# Editing a minibinder against a Methanobacteriales RNA-binding protein

The target is an RNA-binding protein from Methanobacteriales.

Target sequence: MCESTVYNTQGTKLMDDVIHIKINGEKIEMLDILNQGMTVEGKIVELDLEKHSIFIKLKINDQLKKKNIPLIS

Starting binder sequence: DENSYEPAYARFDSGNLIFYSIDNPETIPLSNYPAGIEIEFKASDKEGYGKAIVTVTSADGEEKEATLYYRSNKKKKKKD

The two are predicted to dock like this:
Amino acid sequence: MCESTVYNTQGTKLMDDVIHIKINGEKIEMLDILNQGMTVEGKIVELDLEKHSIFIKLKINDQLKKKNIPLIS
Amino acid sequence: DENSYEPAYARFDSGNLIFYSIDNPETIPLSNYPAGIEIEFKASDKEGYGKAIVTVTSADGEEKEATLYYRSNKKKKKKD
């Protein structure tokens, strides 16, 4: 099976088993082997097919950092 | 030509898509292809190899396609 793993530039895995990527401007749509999709905003940086790896620089904003704070601590 | 395969590595660098080949790197300036980039991963006719098909589309709708071959890798699963 020929699939790749997509990471951000910080090394965080975004999606496993990716078989299809469409890029329009900063909109990146990805489909995995089960045809389940994910869309992110950013720029593709590198394809390293020998490592089965794809790297995307995400468009970072303050809202992403705030969103990860759990409501209950 | 049939005995060689396309480069296994491509890089997106500041508005360029660069394909690395054994003999001749190929560079595609992405400013010429604003309508989109598509990458599809498939099994290839070469046993043990997969392929990535990269398609870039110009503002006029013209497409340029490149095919990258690479070894299928299942070694991520443990063996020992």

All structures and binding changes described here are computed predictions, not laboratory measurements.

The first design alters the binder by Glu38→Phe/Lys74→Gln. Its predicted grip stays about that of the parent sequence, meaning the best design so far, so neither edit is kept. Phe38 gives up a hydrogen bond to target His20 and leans on target Lys22 instead, perhaps an even trade. Loop position 74 loses only a faint contact with target Met1.

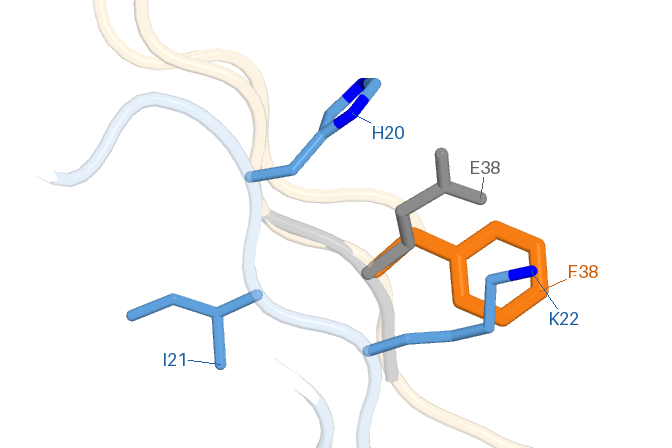
Glu38→Phe beside target His20, Ile21 and Lys22, with the old side chain gray, the new one orange and target residues blue. Only one of the repeated predictions is pictured each time, with dashes for its possible hydrogen bonds; some don't hold up in repeat predictions, and the text doesn't count them.

For the binder carrying Gly50→Ala, predicted association is favored over the parent sequence. The added methyl group rests against target Cys2, which glycine hardly reaches. Binder Ala8 and Tyr70 also gain hydrogen bonds to the target backbone at Leu49 and Cys2, respectively, suggesting that filling a small gap helps the binder settle. The edit is carried forward.

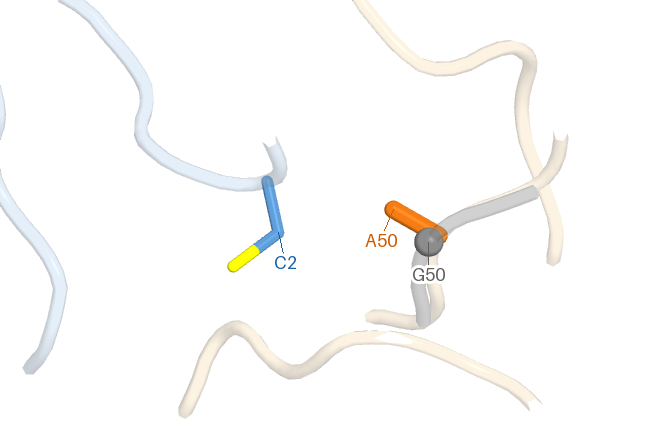
Gly50→Ala beside target Cys2.

After Ile39→Arg/Glu40→Ala, the binder shows a large loss in predicted affinity. Ile39 pairs its backbone with target Ile21 and sets its side chain against target Leu47, while Glu40 only grazes the target. The variant cannot be placed reliably, but a charge forced into a hydrophobic site is a plausible cause.

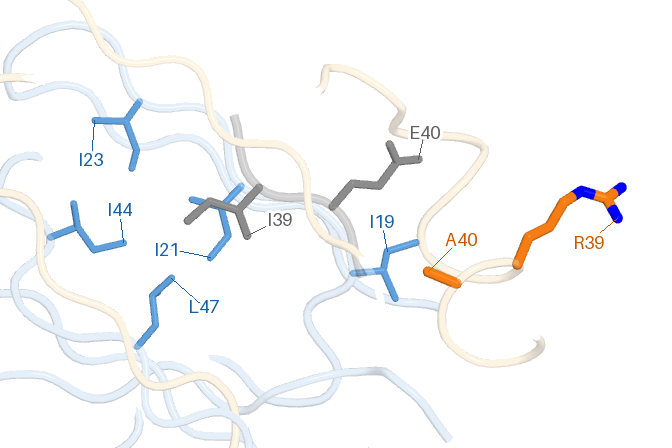
Ile39→Arg/Glu40→Ala laid onto the parent sequence's pose, with target Ile19, Ile21, Ile23, Ile44 and Leu47.

Next is the binder carrying Ala52→Tyr/Arg71→Lys, which is predicted to bind far less well than the parent sequence. Tyr52 reaches target Leu49 and hydrogen-bonds to target Ser4, but position 71 loses its backbone bond to target His52. Binder Ala8 and Tyr9 also lose their hydrogen bonds to target Leu49 and Glu46. The new contacts apparently cannot repay these losses.

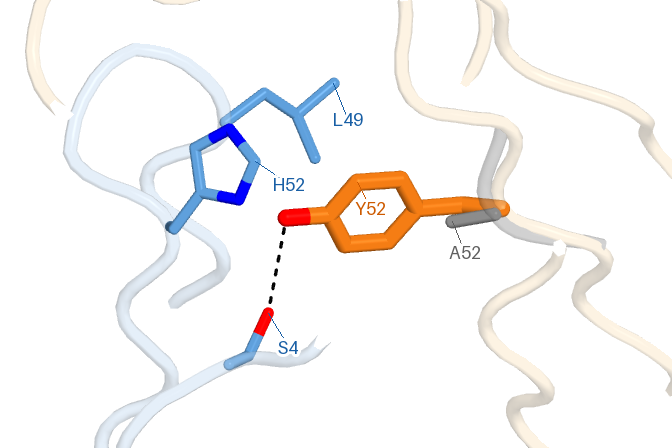
Ala52→Tyr with target Ser4, Leu49 and His52.

The binder is altered by Glu40→Met, and its modelled grip loosens. Glutamate only brushes target Ile19, whereas methionine lies against target His20. Along the same strand, binder Ala35 loses its backbone hydrogen bond to target Asn24, so the new contact may come at the expense of the strand's fit.

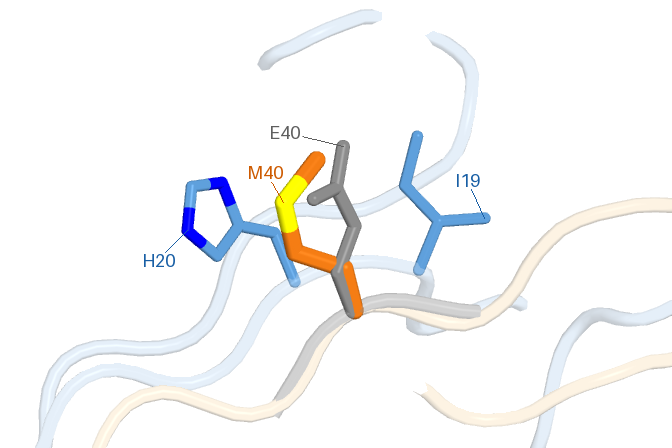
Glu40→Met with target Ile19 and His20.

With Ala10→Leu/Lys79→Thr, predicted association is disfavored relative to the parent sequence. Ala10, in the binder's first strand, nestles against target Leu47 and pairs with its backbone. Leucine extends to target Leu49, but that pairing disappears, as do the hydrogen bonds from binder Ala8 and Tyr9. Position 79 makes no lasting contact in either form.

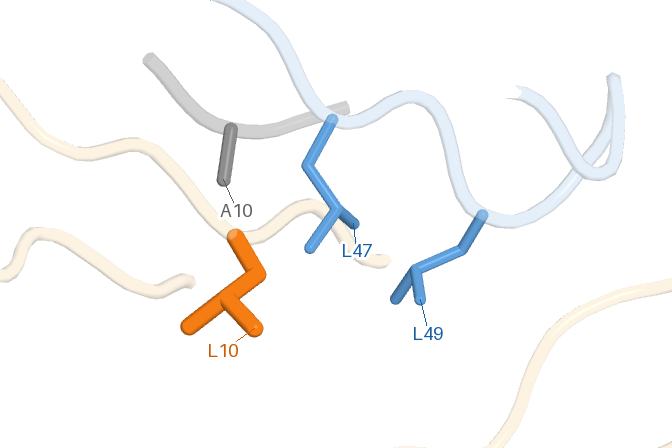
Ala10→Leu with target Leu47 and Leu49.

After Ala10→Ile alone, the binder loses predicted affinity. Isoleucine keeps the backbone bond to target Leu47 and reaches target Leu49, yet the bonds from binder Ala8 and Tyr9 vanish again. Both larger residues seem to wedge this end of the strand away from the target.

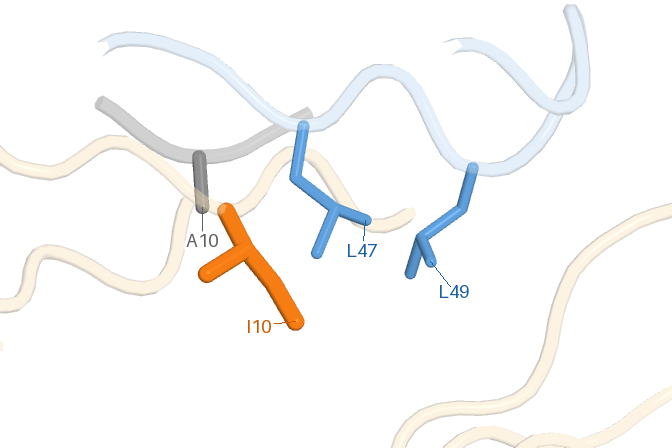
Ala10→Ile with target Leu47 and Leu49.

The design carrying Lys42→Ala/Ser72→Asp underperforms the parent sequence in computed binding. Position 42 skims target Cys2 before and after, while Asp72, in a loop, gains a hydrogen bond to target His52. Binder Ala8 and Tyr9 again lose their hydrogen bonds, which may outweigh that gain.

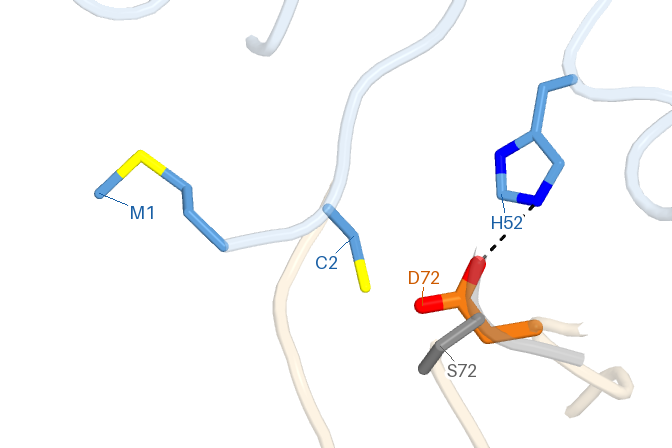
Ser72→Asp with target Met1, Cys2 and His52.

The binder is altered by Phe41→Leu/Lys75→Ala, and its predicted grip tightens. Leu41 keeps the backbone pairing with target Ile19 and the contact with Ser4, but exchanges target Ile21 and Ile54 for Cys2 and Glu3. Binder Tyr70 adds contacts with target Cys2 and Glu50. Helix position 75 has no stable contact, so a closer fit at the target's N-terminus is the likelier explanation, though neither edit is tested alone. Both are carried forward.

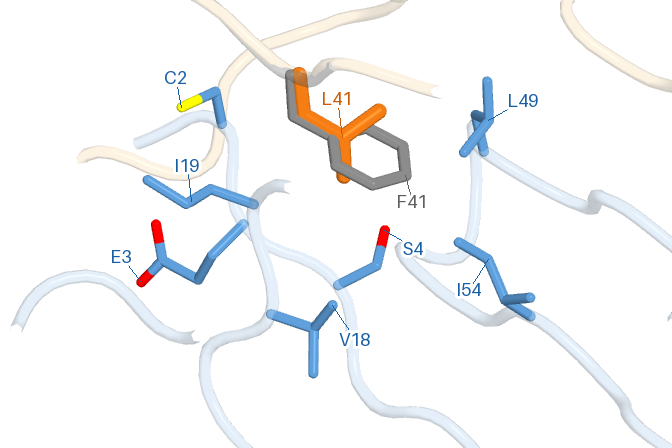
Phe41→Leu with target Cys2, Glu3, Ser4, Ile19 and Ile54.

For the binder carrying Tyr9→Trp/Glu38→Trp, modelled association is less favorable than for the parent sequence. Trp9 reproduces tyrosine's contacts with target Glu46 and Asp48, including the hydrogen bond. Trp38 stays against target Lys22 but lets go of His20. Either that loss or the bulk of the two rings could be responsible.

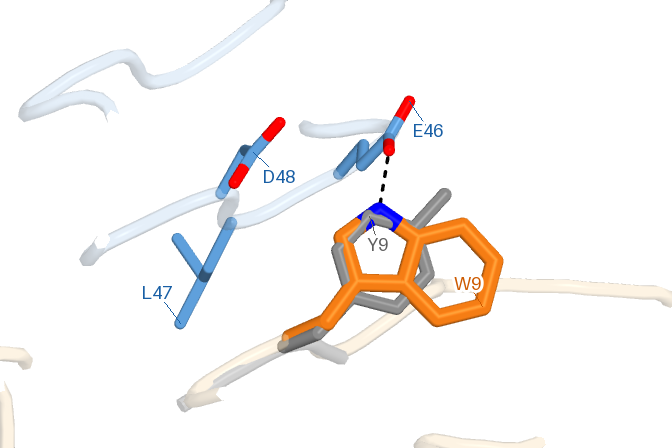
Tyr9→Trp with target Glu46, Leu47 and Asp48.

After Val56→Leu/Asp80→Gln, the binder gains predicted affinity over the parent sequence. Neither strand position 56 nor the terminal position 80 holds a steady contact with the target before or after, so the contacts do not explain the gain. Both edits are carried forward.

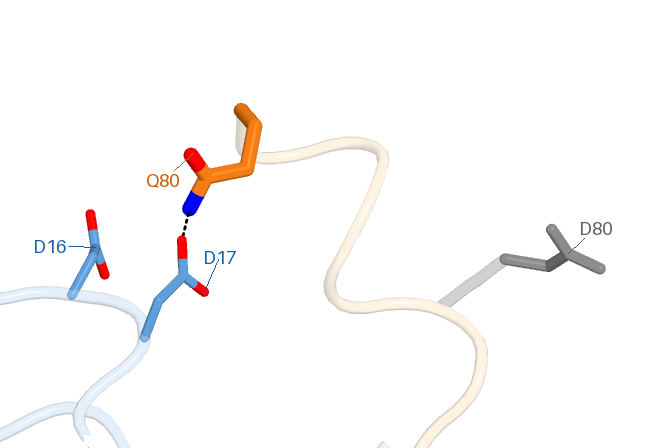
Asp80→Gln with target Asp16 and Asp17, the old binder laid onto the new pose.

Next comes Ala8→Gly/Glu47→Pro, which roughly matches the parent sequence in predicted binding and is not kept. Gly8 preserves the backbone bond to target Leu49 and adds one to Glu50, while loop position 47 stays out of the interface. Binder Asn73 loses its hold on target Met1 and His52, possibly cancelling the benefit.

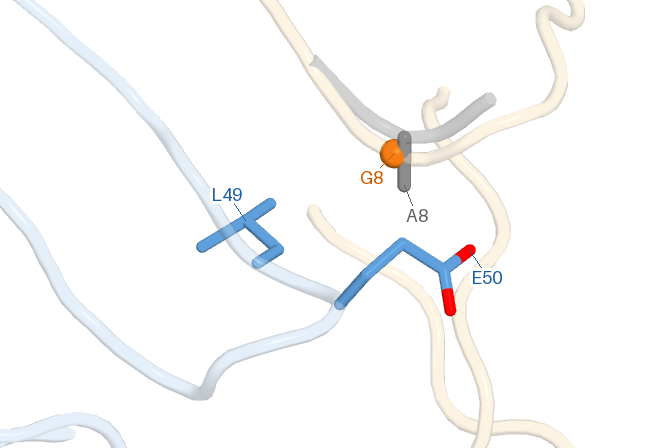
Ala8→Gly with target Leu49 and Glu50.

The binder is altered by Tyr9→Ile/Tyr70→Ser, and its computed grip loosens sharply. Tyr70 hydrogen-bonds to the backbone of target Cys2 and spreads across Cys2, Leu49, Glu50 and His52, whereas serine retains only Leu49. Ile9 still touches target Glu46 and Asp48, but its side chain cannot form the hydrogen bond to Glu46. Both losses may contribute.

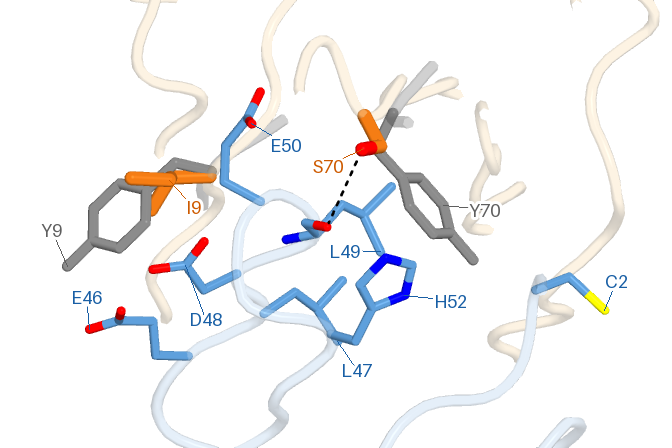
Tyr9→Ile/Tyr70→Ser with target Cys2, Glu46, Asp48, Leu49, Glu50 and His52.

With Arg11→Glu, predicted association is disfavored relative to the parent sequence. Arg11, on the first strand, forms a salt bridge with target Glu46, while its replacement merely grazes target Val45. Reversing the charge removes an attraction and probably adds repulsion from this acidic part of the target.

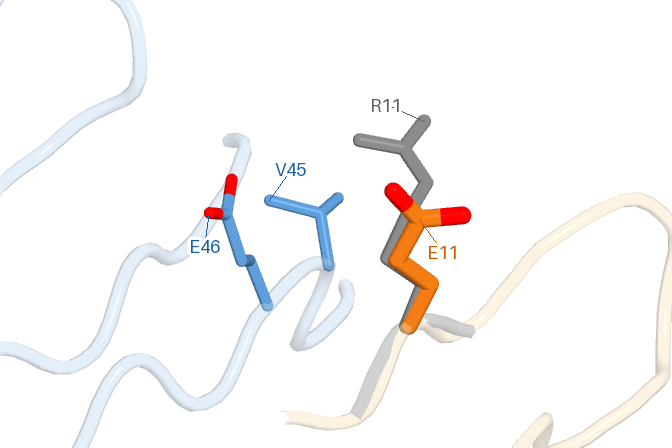
Arg11→Glu with target Val45 and Glu46.

After Leu41→Ile, the binder shows a loss in expected affinity. The backbone bond to target Ile19 survives, but contacts with target Glu3 and Ser4 go, and binder Tyr70 no longer rests against target Cys2. The two side chains are the same size, so isoleucine's branching nearer the backbone is the likely problem.

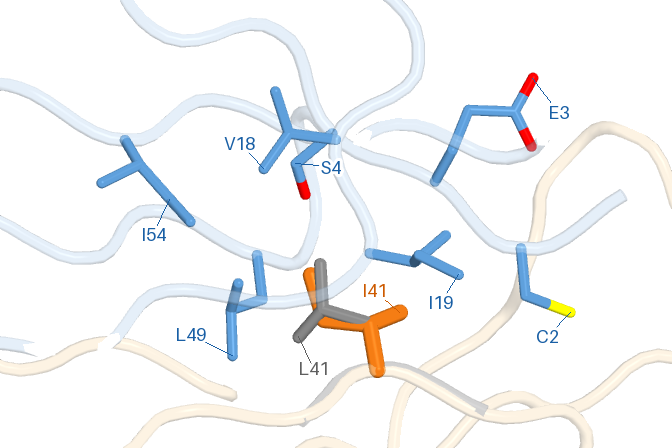
Leu41→Ile with target Cys2, Glu3, Ser4 and Ile19.

The design carrying Tyr70→Ile/Lys76→Arg falls far below the parent sequence in predicted binding. Like serine, Ile70 retains only target Leu49, and here binder Ala8 and Tyr9 lose their hydrogen bonds too. Helix position 76 has no lasting contact either way. Hydrophobicity alone seems unable to replace tyrosine's broad ring and hydroxyl.

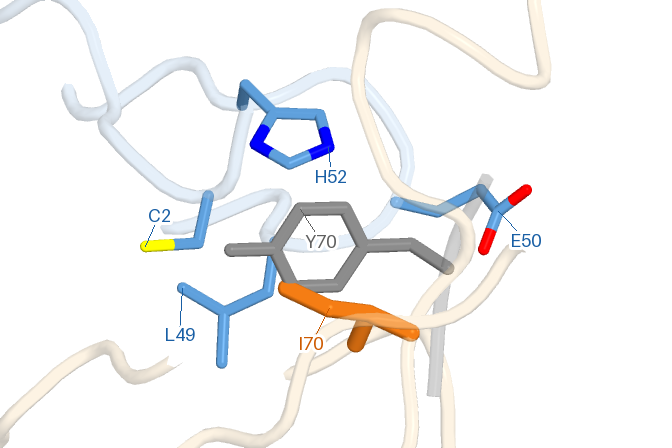
Tyr70→Ile with target Cys2, Leu49, Glu50 and His52.

The binder is altered by Phe12→Ile/Glu38→Gln, and its modelled grip weakens. Phe12 covers the target's hydrophobic Ile44, Val45 and Leu47. Isoleucine keeps the backbone bond to Val45 but covers only Ile44. Gln38 retains the hydrogen bond to target His20 while losing Lys22. Reduced hydrophobic coverage is a plausible cause, although the edits are not separated.

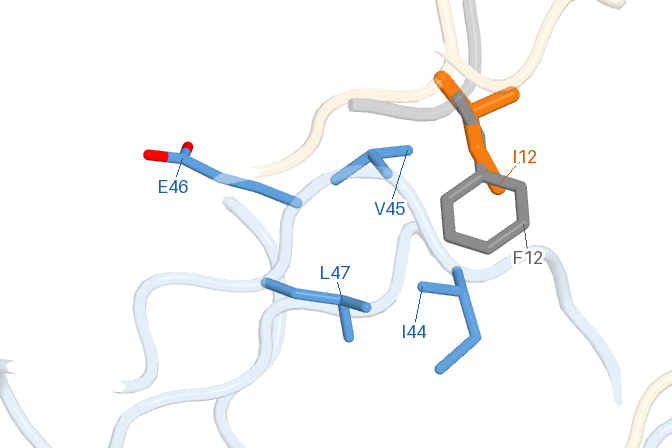
Phe12→Ile with target Ile44, Val45, Glu46 and Leu47.

For the binder carrying Lys79→His, predicted association is on par with the parent sequence, and the edit is not kept. Neither side chain engages the target steadily from this spot in the C-terminal helix.

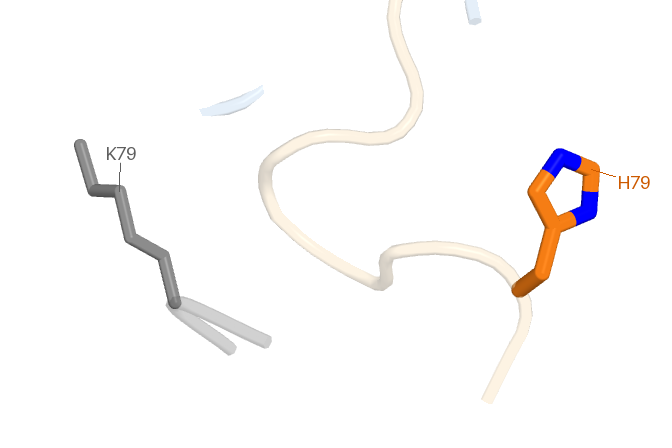
Lys79→His, the old binder laid onto the new pose, with no target residue close enough to draw.

After Ala8→Gly/Glu38→Leu, predicted affinity is about level with the parent sequence, which stays in place. Gly8 again adds a backbone hydrogen bond to target Glu50. Leu38 lies against target His20 and Lys22 without glutamate's hydrogen bond, suggesting that this bond is either dispensable or offset by the new one.

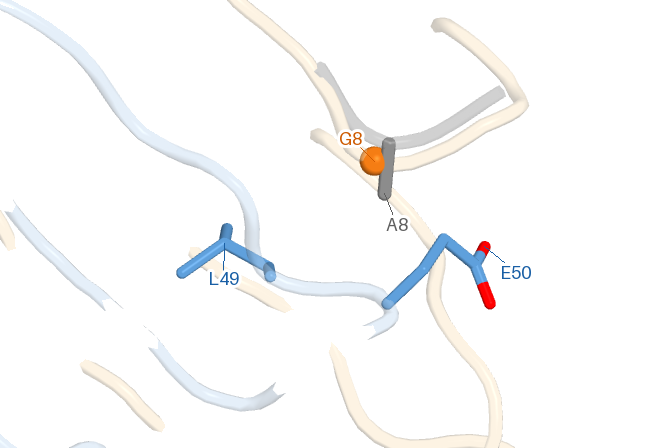
Ala8→Gly beside target Leu49 and Glu50.

The best design overall carries Phe41→Leu/Gly50→Ala/Val56→Leu/Lys75→Ala/Asp80→Gln. It is predicted to bind far better than the starting binder, with a confidently modelled interface.

Final sequence: DENSYEPAYARFDSGNLIFYSIDNPETIPLSNYPAGIEIELKASDKEGYAKAIVTLTSADGEEKEATLYYRSNKAKKKKQ

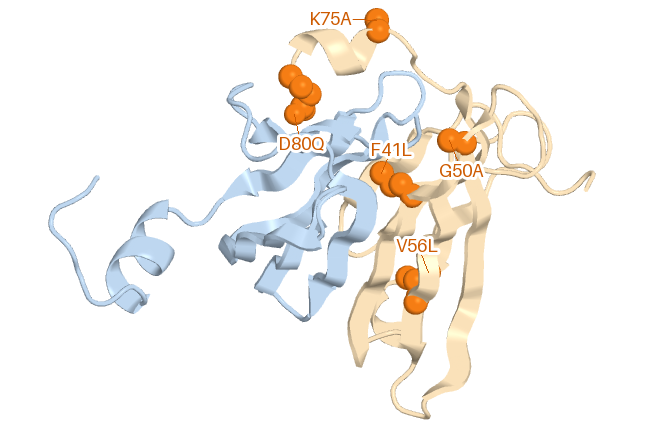
The whole final complex, with the target pale blue, the binder pale orange and side chains that differ from the start as orange spheres.

The predictions favor a binder that pairs backbones with two target strands. Binder Ala8, Ala10 and Phe12 bond to target Leu49, Leu47 and Val45, while binder Ile37, Ile39 and Leu41 bond to target Ile23, Ile21 and Ile19. On those binder strands, they favor a hydrogen-bonding tyrosine at 9 and a positive charge at 11 facing target Glu46, a small residue at 10, and an aromatic ring at 12 and a hydrophobic residue at 39 against target Leu47. Around target Cys2, the preferred binder residues are leucine at 41, alanine at 50 and tyrosine at 70. Binder positions 8, 38 and 79 appear to tolerate some variation.

The predictions argue against bulk at binder position 10, a negative charge at 11 and isoleucine at 41. Less certainly, because the edits come in pairs, they also argue against a charge at 39, a large ring at 52 and losing the tyrosine at 70. Above all, they disfavor gaining a side-chain contact at the cost of the hydrogen bonds that hold the paired strands together.